A protein surface of charged side chains and exposed backbone is well served by water, so a binder has to replace the hydrogen bonds it displaces. That is the problem at this site on the monothiol bacilliredoxin BrxC from Bacillus subtilis, and the binder facing it is a nanobody. Every structure and outcome here reflects a computed picture of the interface, not a laboratory measurement.

Target sequence: MAKQLIQSEEEFKRIAEQEGVFVFLKHSTTCPISQAAFHEFDAFANQHEDVPAYYLQVQEARPLSNFIAETYGVKHESPQIFIIQNGEVKWHTSHSQITEAAIEQHLS

Starting nanobody: QLQLVESGGGLVQAGGSMRLSCAASRNIDNYYVGWHRQAPGKQRELVAKIEDGKTYYADSVKGRFTISRDNTKNTVYLQMNSLKVEDTAVYYCAAREGRFSPAYWGQGTQVTVSS

Here is the predicted structure of the unmutated complex.
């Protein structure tokens, strides 16, 4: 499945209420580190069409970004990626640690 | 405002058992409750939770750990059997009113499993 932009808490709640696993990226479009992370995330999404992949753009979705930090009790970073399974954060990382290989490694 | 206080941690030999308690400062009958743990150098991870009367366990503890609650005492328990050195961590109690409500966290209790 193609990666999907999410901009609101309402959209995120709908996604997060579903059973199973998904990945979620906080992306900053003006940050070179985040651009590199976004390319890794996109490569992951293209290789793993069976795993739902979502992202937000931090500058345009700050309320959603804050909501996620509060909901899961994980300090905000940018870029930052989450693997969420059955309503809980299974794994998260930030900055240059965001790679296709790292995401694949923590899925199982 | 809700306060959660964990107790029951300490040193235990591998293969042993331990029971953790989490005392809530007020009624939490309709809260989602759970236990998380954080080993040194690792991220905090879910251990067990109760949501809408259904229990969930991390694969690493399934069959060894049991979460339960006593609503008359506003207390959540974690029974830990067949303990392994890998179970060494700070254990945190968590409670939230709903899936997307902010969680209340305890300060944690240390569990150390020696070989």
């Amino acid at each position: 499945m193609a990666k999907q932009l999410i901009q609101s808490e309402e959209e995120f709640k709908r996604i997060a209420e579903q059973e199973g696993v998904f990945v979620f990226l906080k992306h900053s479009t003006t940050c070179p580190i985040s651009q590199a992370a976004f390319h890794e995330f996109d490569a992951f999404a293209n290789q793993h069409e069976d795993v739902p992949a979502y992202y937000l753009q931090v500058q345009e979705a700050r309320p959603l970004s804050n909501f996620i930090a509060e909901t899961y009790g994980v300090k905000h970073e940018s870029p930052q990626i989450f693997i969420i399974q059955n309503g809980e954060v299974k794994w998260h990382t930030s900055h240059s640690q965001i790679t296709e290989a790292a995401i694949e490694q923590h899925l199982s | 405002q809700l306060q959660l206080v964990e107790s029951g941690g300490g040193l235990v030999q591998a293969g042993g058992s331990m029971r953790l308690s989490c005392a809530a400062s007020r009624n939490i009958d309709n809260y989602y409750v759970g236990w998380h743990r954080q080993a040194p150098g690792k991220q905090r991870e879910l251990v067990a939770k109760i949501e809408d009367g259904k229990t969930y366990y991390a694969d690493s503890v399934k069959g060894r750990f049991t979460i339960s609650r006593d609503n008359t005492k506003n207390t959540v328990y974690l029974q830990m059997n067949s303990l392994k050195v890998e179970d060494t961590a700070v254990y945190y109690c968590a409670a939230r009113e709903g899936r997307f409500s902010p969680a209340y966290w305890g300060q944690g209790t240390q569990v150390t499993v020696s070989s």

Residues are numbered sequentially along each chain, not by an antibody scheme. Each candidate makes one substitution in the baseline, the best design so far.

Does binding get better or worse with F100Y? The binder's Phe100, in the CDR3 loop, rests against the target's helical residues Lys13, Ala16, Glu17 and Phe67.

Far worse, the prediction says, and the candidate has no reliable placement on the target. Tyrosine adds only a hydroxyl, which suggests that the ring's niche lacks either room or a hydrogen-bonding partner for it.

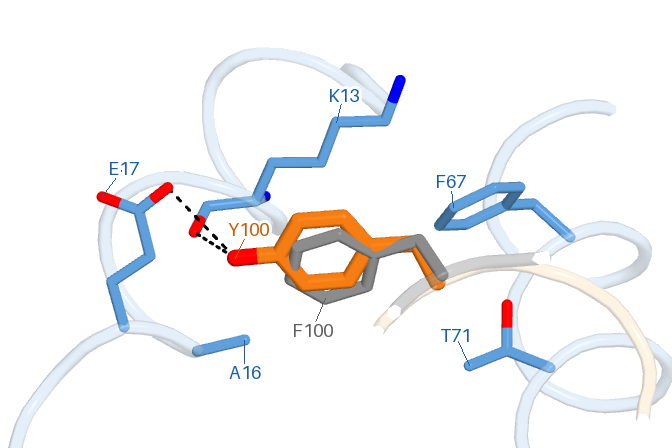
F100Y, with the old side chain in gray, the new one in orange, and target residues Lys13, Ala16, Glu17, Phe67 and Thr71 in blue. Here and below, any dashes link polar atoms that lie close in one sampled model; the text follows the consensus of the predictions, so the two can differ.

How does G98R change binding? Gly98, also in CDR3, has no lasting contact with the target.

It is predicted to erode binding. Arginine finds no steady partner either, and although the binder's Glu51 no longer sits near the like-charged target Glu88, that brings no net gain. The contacts do not explain the loss; perhaps the loop needs glycine's flexibility.

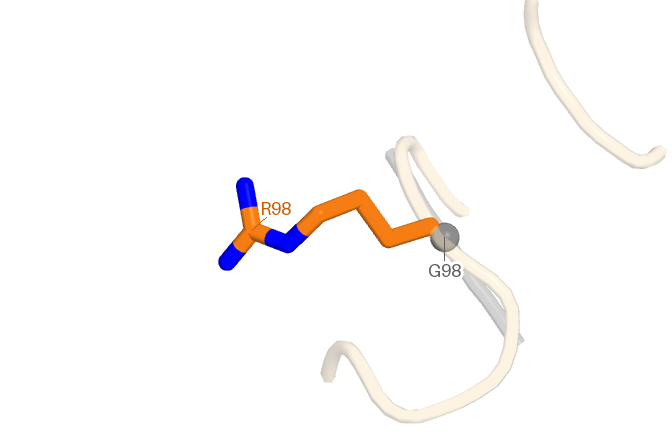
G98R, with no target residue close enough to be drawn.

Is A103H deleterious to binding? The small CDR3 residue Ala103 makes no consistent contact with the target.

No, it is predicted to be advantageous, and this candidate becomes the baseline. His103 only grazes the target's Glu88, but the binder's Arg96 trades a hydrogen bond to the backbone of target Thr71 for one to the backbone of Gly87, plus a salt bridge with Glu88. The benefit may come largely from that new charge pairing.

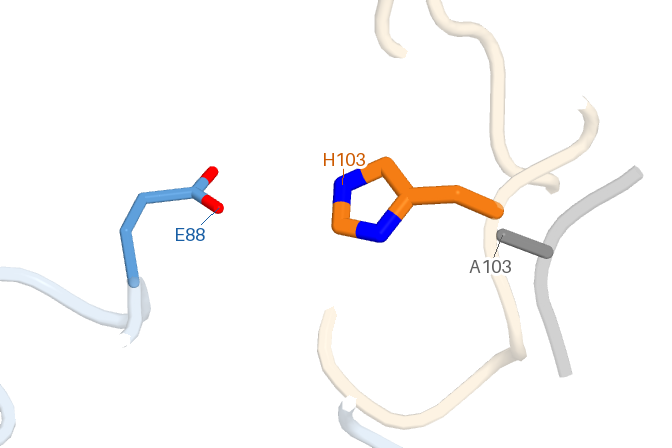
A103H beside target Glu88.

Is binding stronger or weaker with D52G? Asp52 lies in the binder's CDR2 loop, without a steady target partner.

Slightly stronger, as modelled, and Gly52 is carried forward. Glycine makes no lasting contact itself, but the binder's Tyr56 and Arg99 now lean on target Asn86, and Arg99 hydrogen-bonds to the backbone of Ala16. A more flexible loop, or one less negative charge near an acidic site, may let these residues settle.

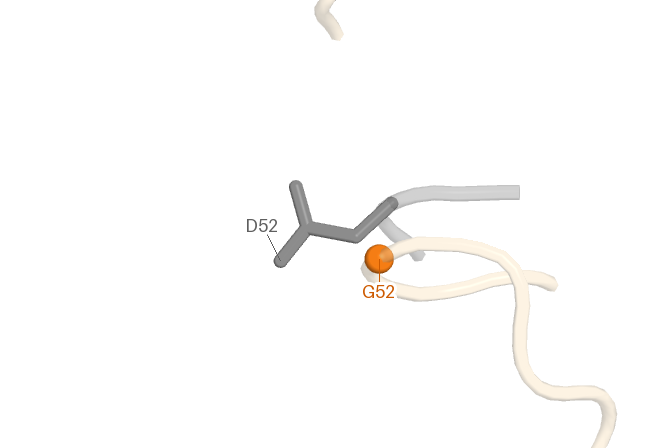
D52G, with no target residue within drawing distance.

What does R99I do to binding? In the baseline, Arg99 of CDR3 hydrogen-bonds to the backbone of the target's Ala16 and Glu17 and lies against its Asn86 and Gly87.

It sharply weakens predicted binding. Isoleucine only rests against Glu17, and the binder's Lys49 loses its salt bridge with target Glu88. A short, branched hydrocarbon offers no side-chain hydrogen bonds and probably cannot span helix and loop as arginine does.

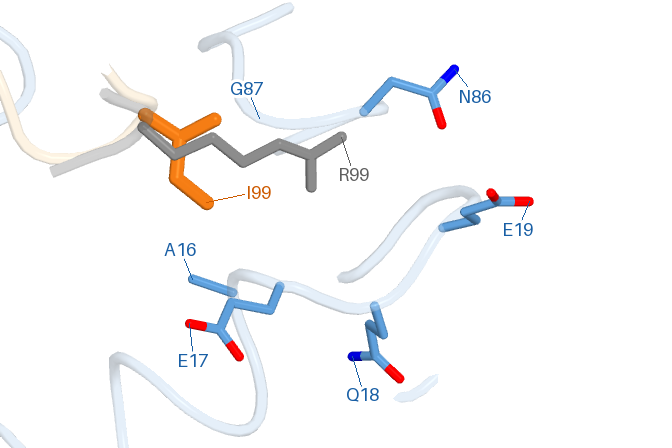
R99I with target residues Ala16 through Glu19, Asn86 and Gly87.

Does P102Y harm binding? Pro102 in CDR3 just brushes the target's Glu70 and Thr71.

Yes, the predicted harm is severe, and no dependable bound arrangement emerges. Such light contacts hardly account for it. Proline may hold CDR3 in shape by restricting its backbone, or the tyrosine ring may simply be too large here.

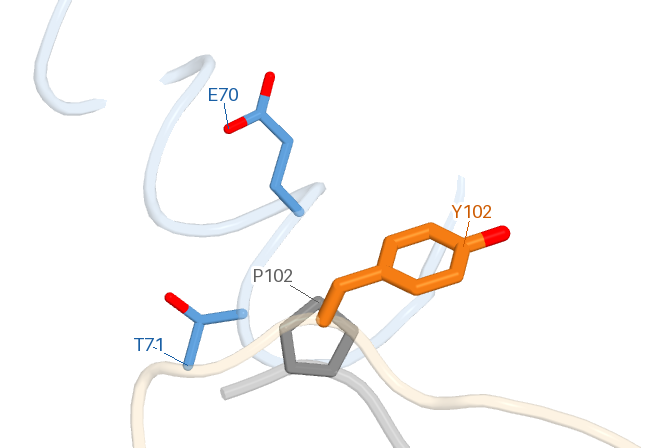
P102Y near target Glu70 and Thr71.

Does binding improve or decline with K49R? Lys49 in CDR2 hydrogen-bonds to the backbone of target Asn86 and lies along Glu88, forming a salt bridge with it.

It is expected to decline. Arginine keeps both polar interactions but loses the close packing against Glu88. The binder gains hydrogen bonds from Tyr56 to target Gln85 and from Arg96 to the Thr71 backbone, while its Arg99 lets go of the Glu17 backbone, Asn86 and Gly87. With charge unchanged, arginine's broader tip is the likely disturbance.

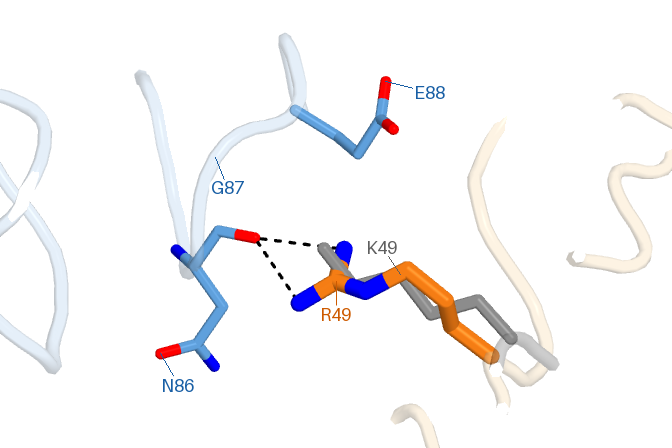
K49R with target Asn86, Gly87 and Glu88.

What effect does H103Y have on binding? In the current baseline, the binder's His103 makes a hydrogen bond to target Glu88.

It boosts predicted binding, and Tyr103 joins the baseline. Tyrosine keeps the hydrogen bond and also presses against Glu88. Its larger ring probably covers more of the glutamate while still offering a polar group.

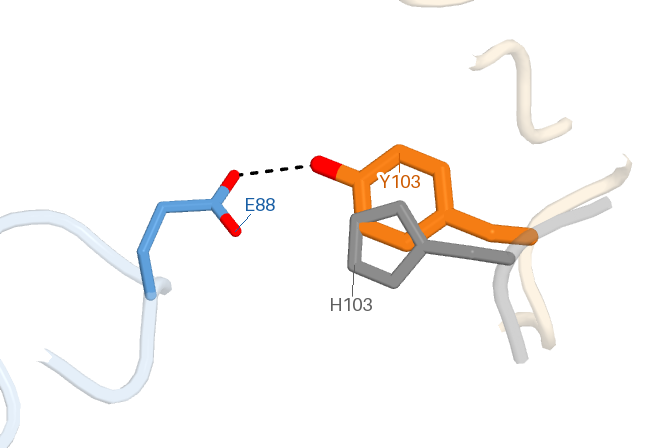
H103Y beside target Glu88.

Is R99S detrimental to binding? The binder's Arg99 now hydrogen-bonds to the target backbone at Ala16, Glu17 and Asn86, forms a salt bridge with Glu19, and rests on Asn86 and Gly87.

Yes, it is computed to be detrimental. Serine merely skims target Thr71. The binder's framework residue Gln43 gains contact with target Trp91, but Tyr56 leaves Asn86 and Arg96 loses its bond to the Gly87 backbone. Taken with isoleucine, this suggests that position 99 needs reach and positive charge, beyond polarity alone.

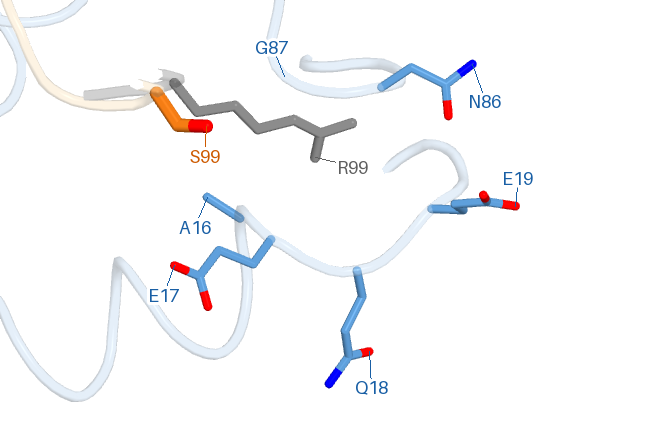
R99S with target residues Ala16 through Glu19, Asn86 and Gly87.

Does binding fare better or worse with G52D, which restores the starting aspartate? Gly52 in CDR2 has no stable target contact.

Worse, by prediction. Aspartate again finds no partner, the binder's Tyr56 comes off target Asn86, and its Arg96 and Arg99 lose hydrogen bonds to the backbones of Gly87 and Ala16, respectively. Substitutions in both directions thus favor glycine, apparently through its influence on other residues.

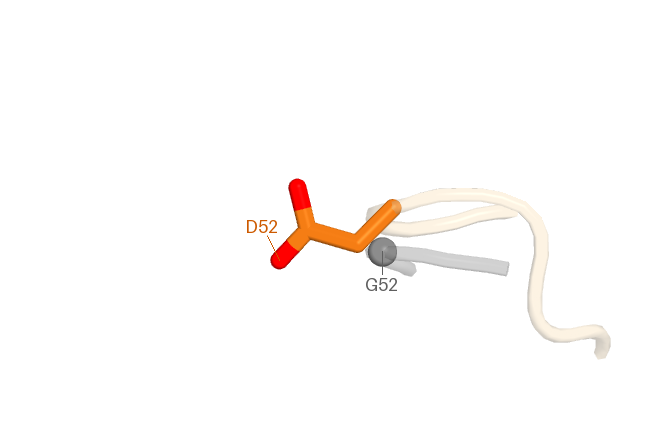
G52D, with no target residue near enough to appear.

How does binding respond to K49L? The binder's Lys49 still pairs with and lies against target Glu88, while hydrogen-bonding to the Asn86 backbone.

Predicted binding falls steeply, and the candidate cannot be placed with confidence. Leucine offers hydrocarbon for packing but can form neither the salt bridge nor the hydrogen bond. Together with the arginine result, this implies that both lysine's charge and its slender shape matter.

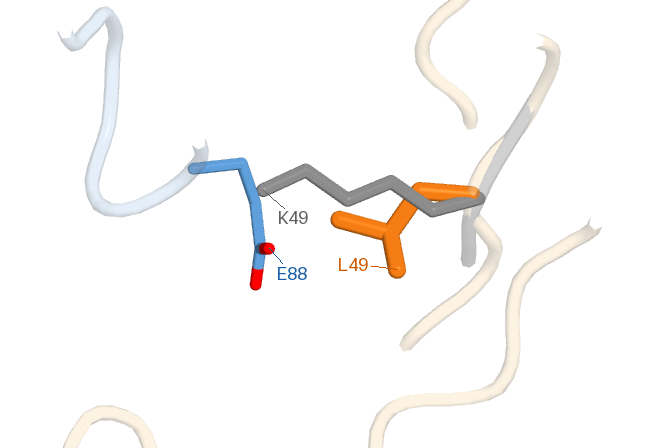
K49L beside target Glu88.

Is Y56I damaging to binding? Tyr56 in CDR2 sits against Asn86 in the target's loop.

No, it is predicted to be about neutral, and the baseline keeps tyrosine. Isoleucine also rests on Asn86, so a nonaromatic side chain seems adequate. The binder's Arg96 loses its bond to the Gly87 backbone, and Arg99 its contacts with the Glu17 backbone and Asn86, a reminder that not every lost contact carries a visible cost.

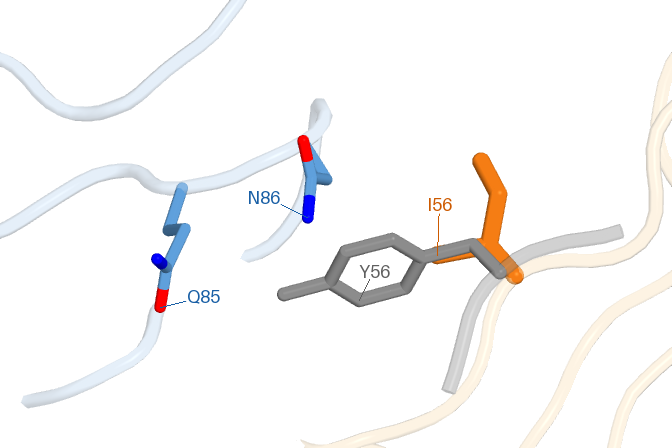
Y56I with target Gln85 and Asn86.

Does Y103L strengthen or weaken binding? Tyr103 in CDR3 both covers target Glu88 and hydrogen-bonds to it.

It greatly weakens modelled binding, leaving no trustworthy bound structure. Leucine is bulky but lacks the flat ring and polar group shared by histidine and tyrosine, so hydrophobic bulk alone seems a poor match for this glutamate.

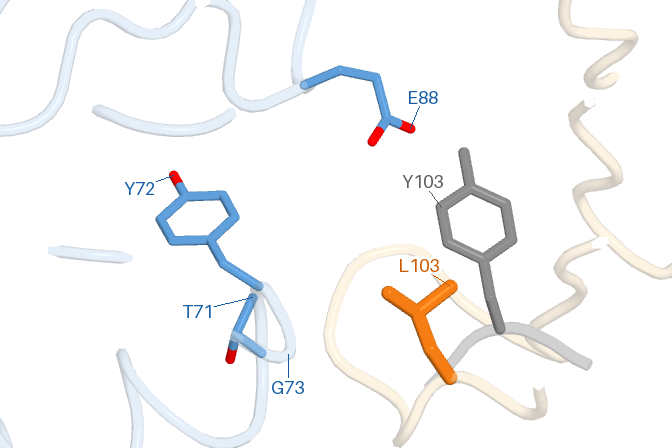
Y103L with target Thr71, Tyr72, Gly73 and Glu88.

What happens to binding with Y103G, which removes the binder side chain that lies against and hydrogen-bonds to target Glu88?

It is expected to suffer badly. Glycine makes no steady contact, and the binder's Tyr56 and Arg99 stop packing against target Asn86, though Tyr56 gains a hydrogen bond to Gln85. The binder's Glu51 exchanges one acidic target neighbor, Glu88, for another, Glu19. The tyrosine at 103 may therefore help position the wider interface.

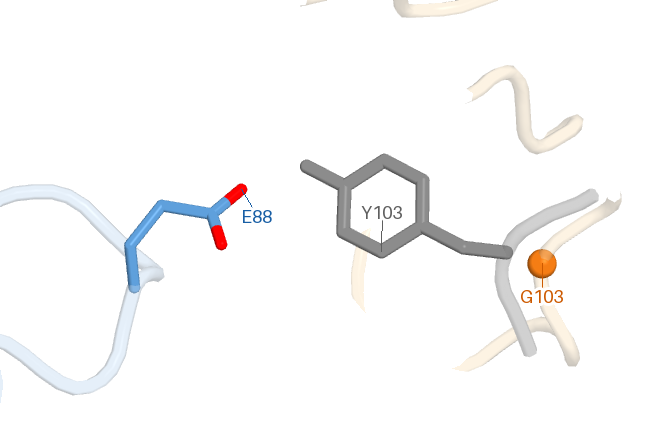
Y103G beside target Glu88.

Is K54Y deleterious to binding? Lys54 in CDR2 forms a salt bridge with Glu19, on a target loop.

Yes, strongly so in the prediction, which yields no convincing placement. Tyrosine cannot replace the charge pairing, and that is the simplest explanation, although its bulk could also contribute.

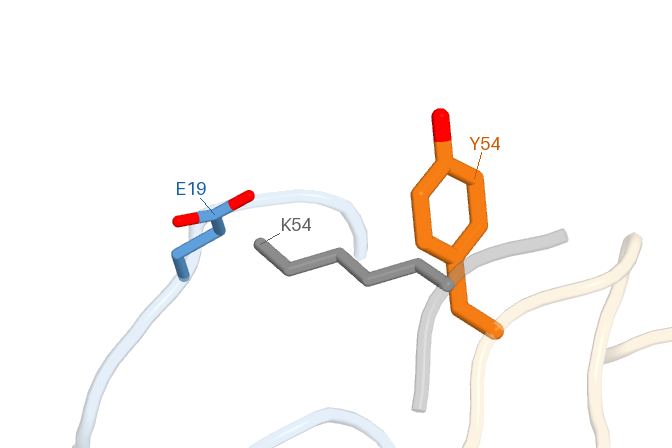
K54Y beside target Glu19.

The best design carries D52G and A103Y, the latter by way of histidine. It is predicted to bind far better than the start, with moderate confidence in its modelled interface.

Final nanobody: QLQLVESGGGLVQAGGSMRLSCAASRNIDNYYVGWHRQAPGKQRELVAKIEGGKTYYADSVKGRFTISRDNTKNTVYLQMNSLKVEDTAVYYCAAREGRFSPYYWGQGTQVTVSS

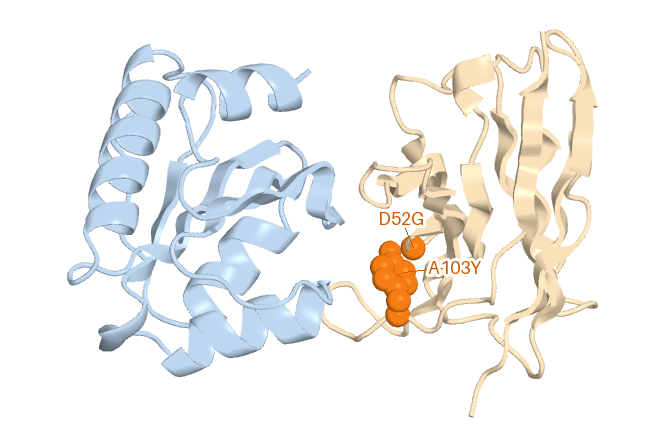
The whole final complex, with the target in pale blue, the binder in pale orange, and the changes from the start, D52G and A103Y, as orange spheres.

For this target, the predictions favor positive side chains that pair with its glutamates and donate hydrogen bonds to its backbone. Target Glu88 is best met by the binder's Lys49 and Arg96, together with a hydrogen-bonding ring at 103, preferably tyrosine. Target Glu19 pairs with Lys54 and with Arg99, whose length also links the helix at Ala16 to the loop at Asn86. The helical patch around target Phe67 prefers phenylalanine to tyrosine at binder position 100. The framework's Gln43 and Leu46 touch target His92 and Glu88, respectively, though neither they nor Arg96 are tested by substitution.

The predictions also favor glycine at binder positions 52 and 98 and proline at 102, probably for loop shape, while position 56 accepts tyrosine or isoleucine. They argue against removing the positive charge at 49, 54 or 99, putting leucine or glycine at 103, and assuming that a conservative substitution at 49 or 100 is harmless.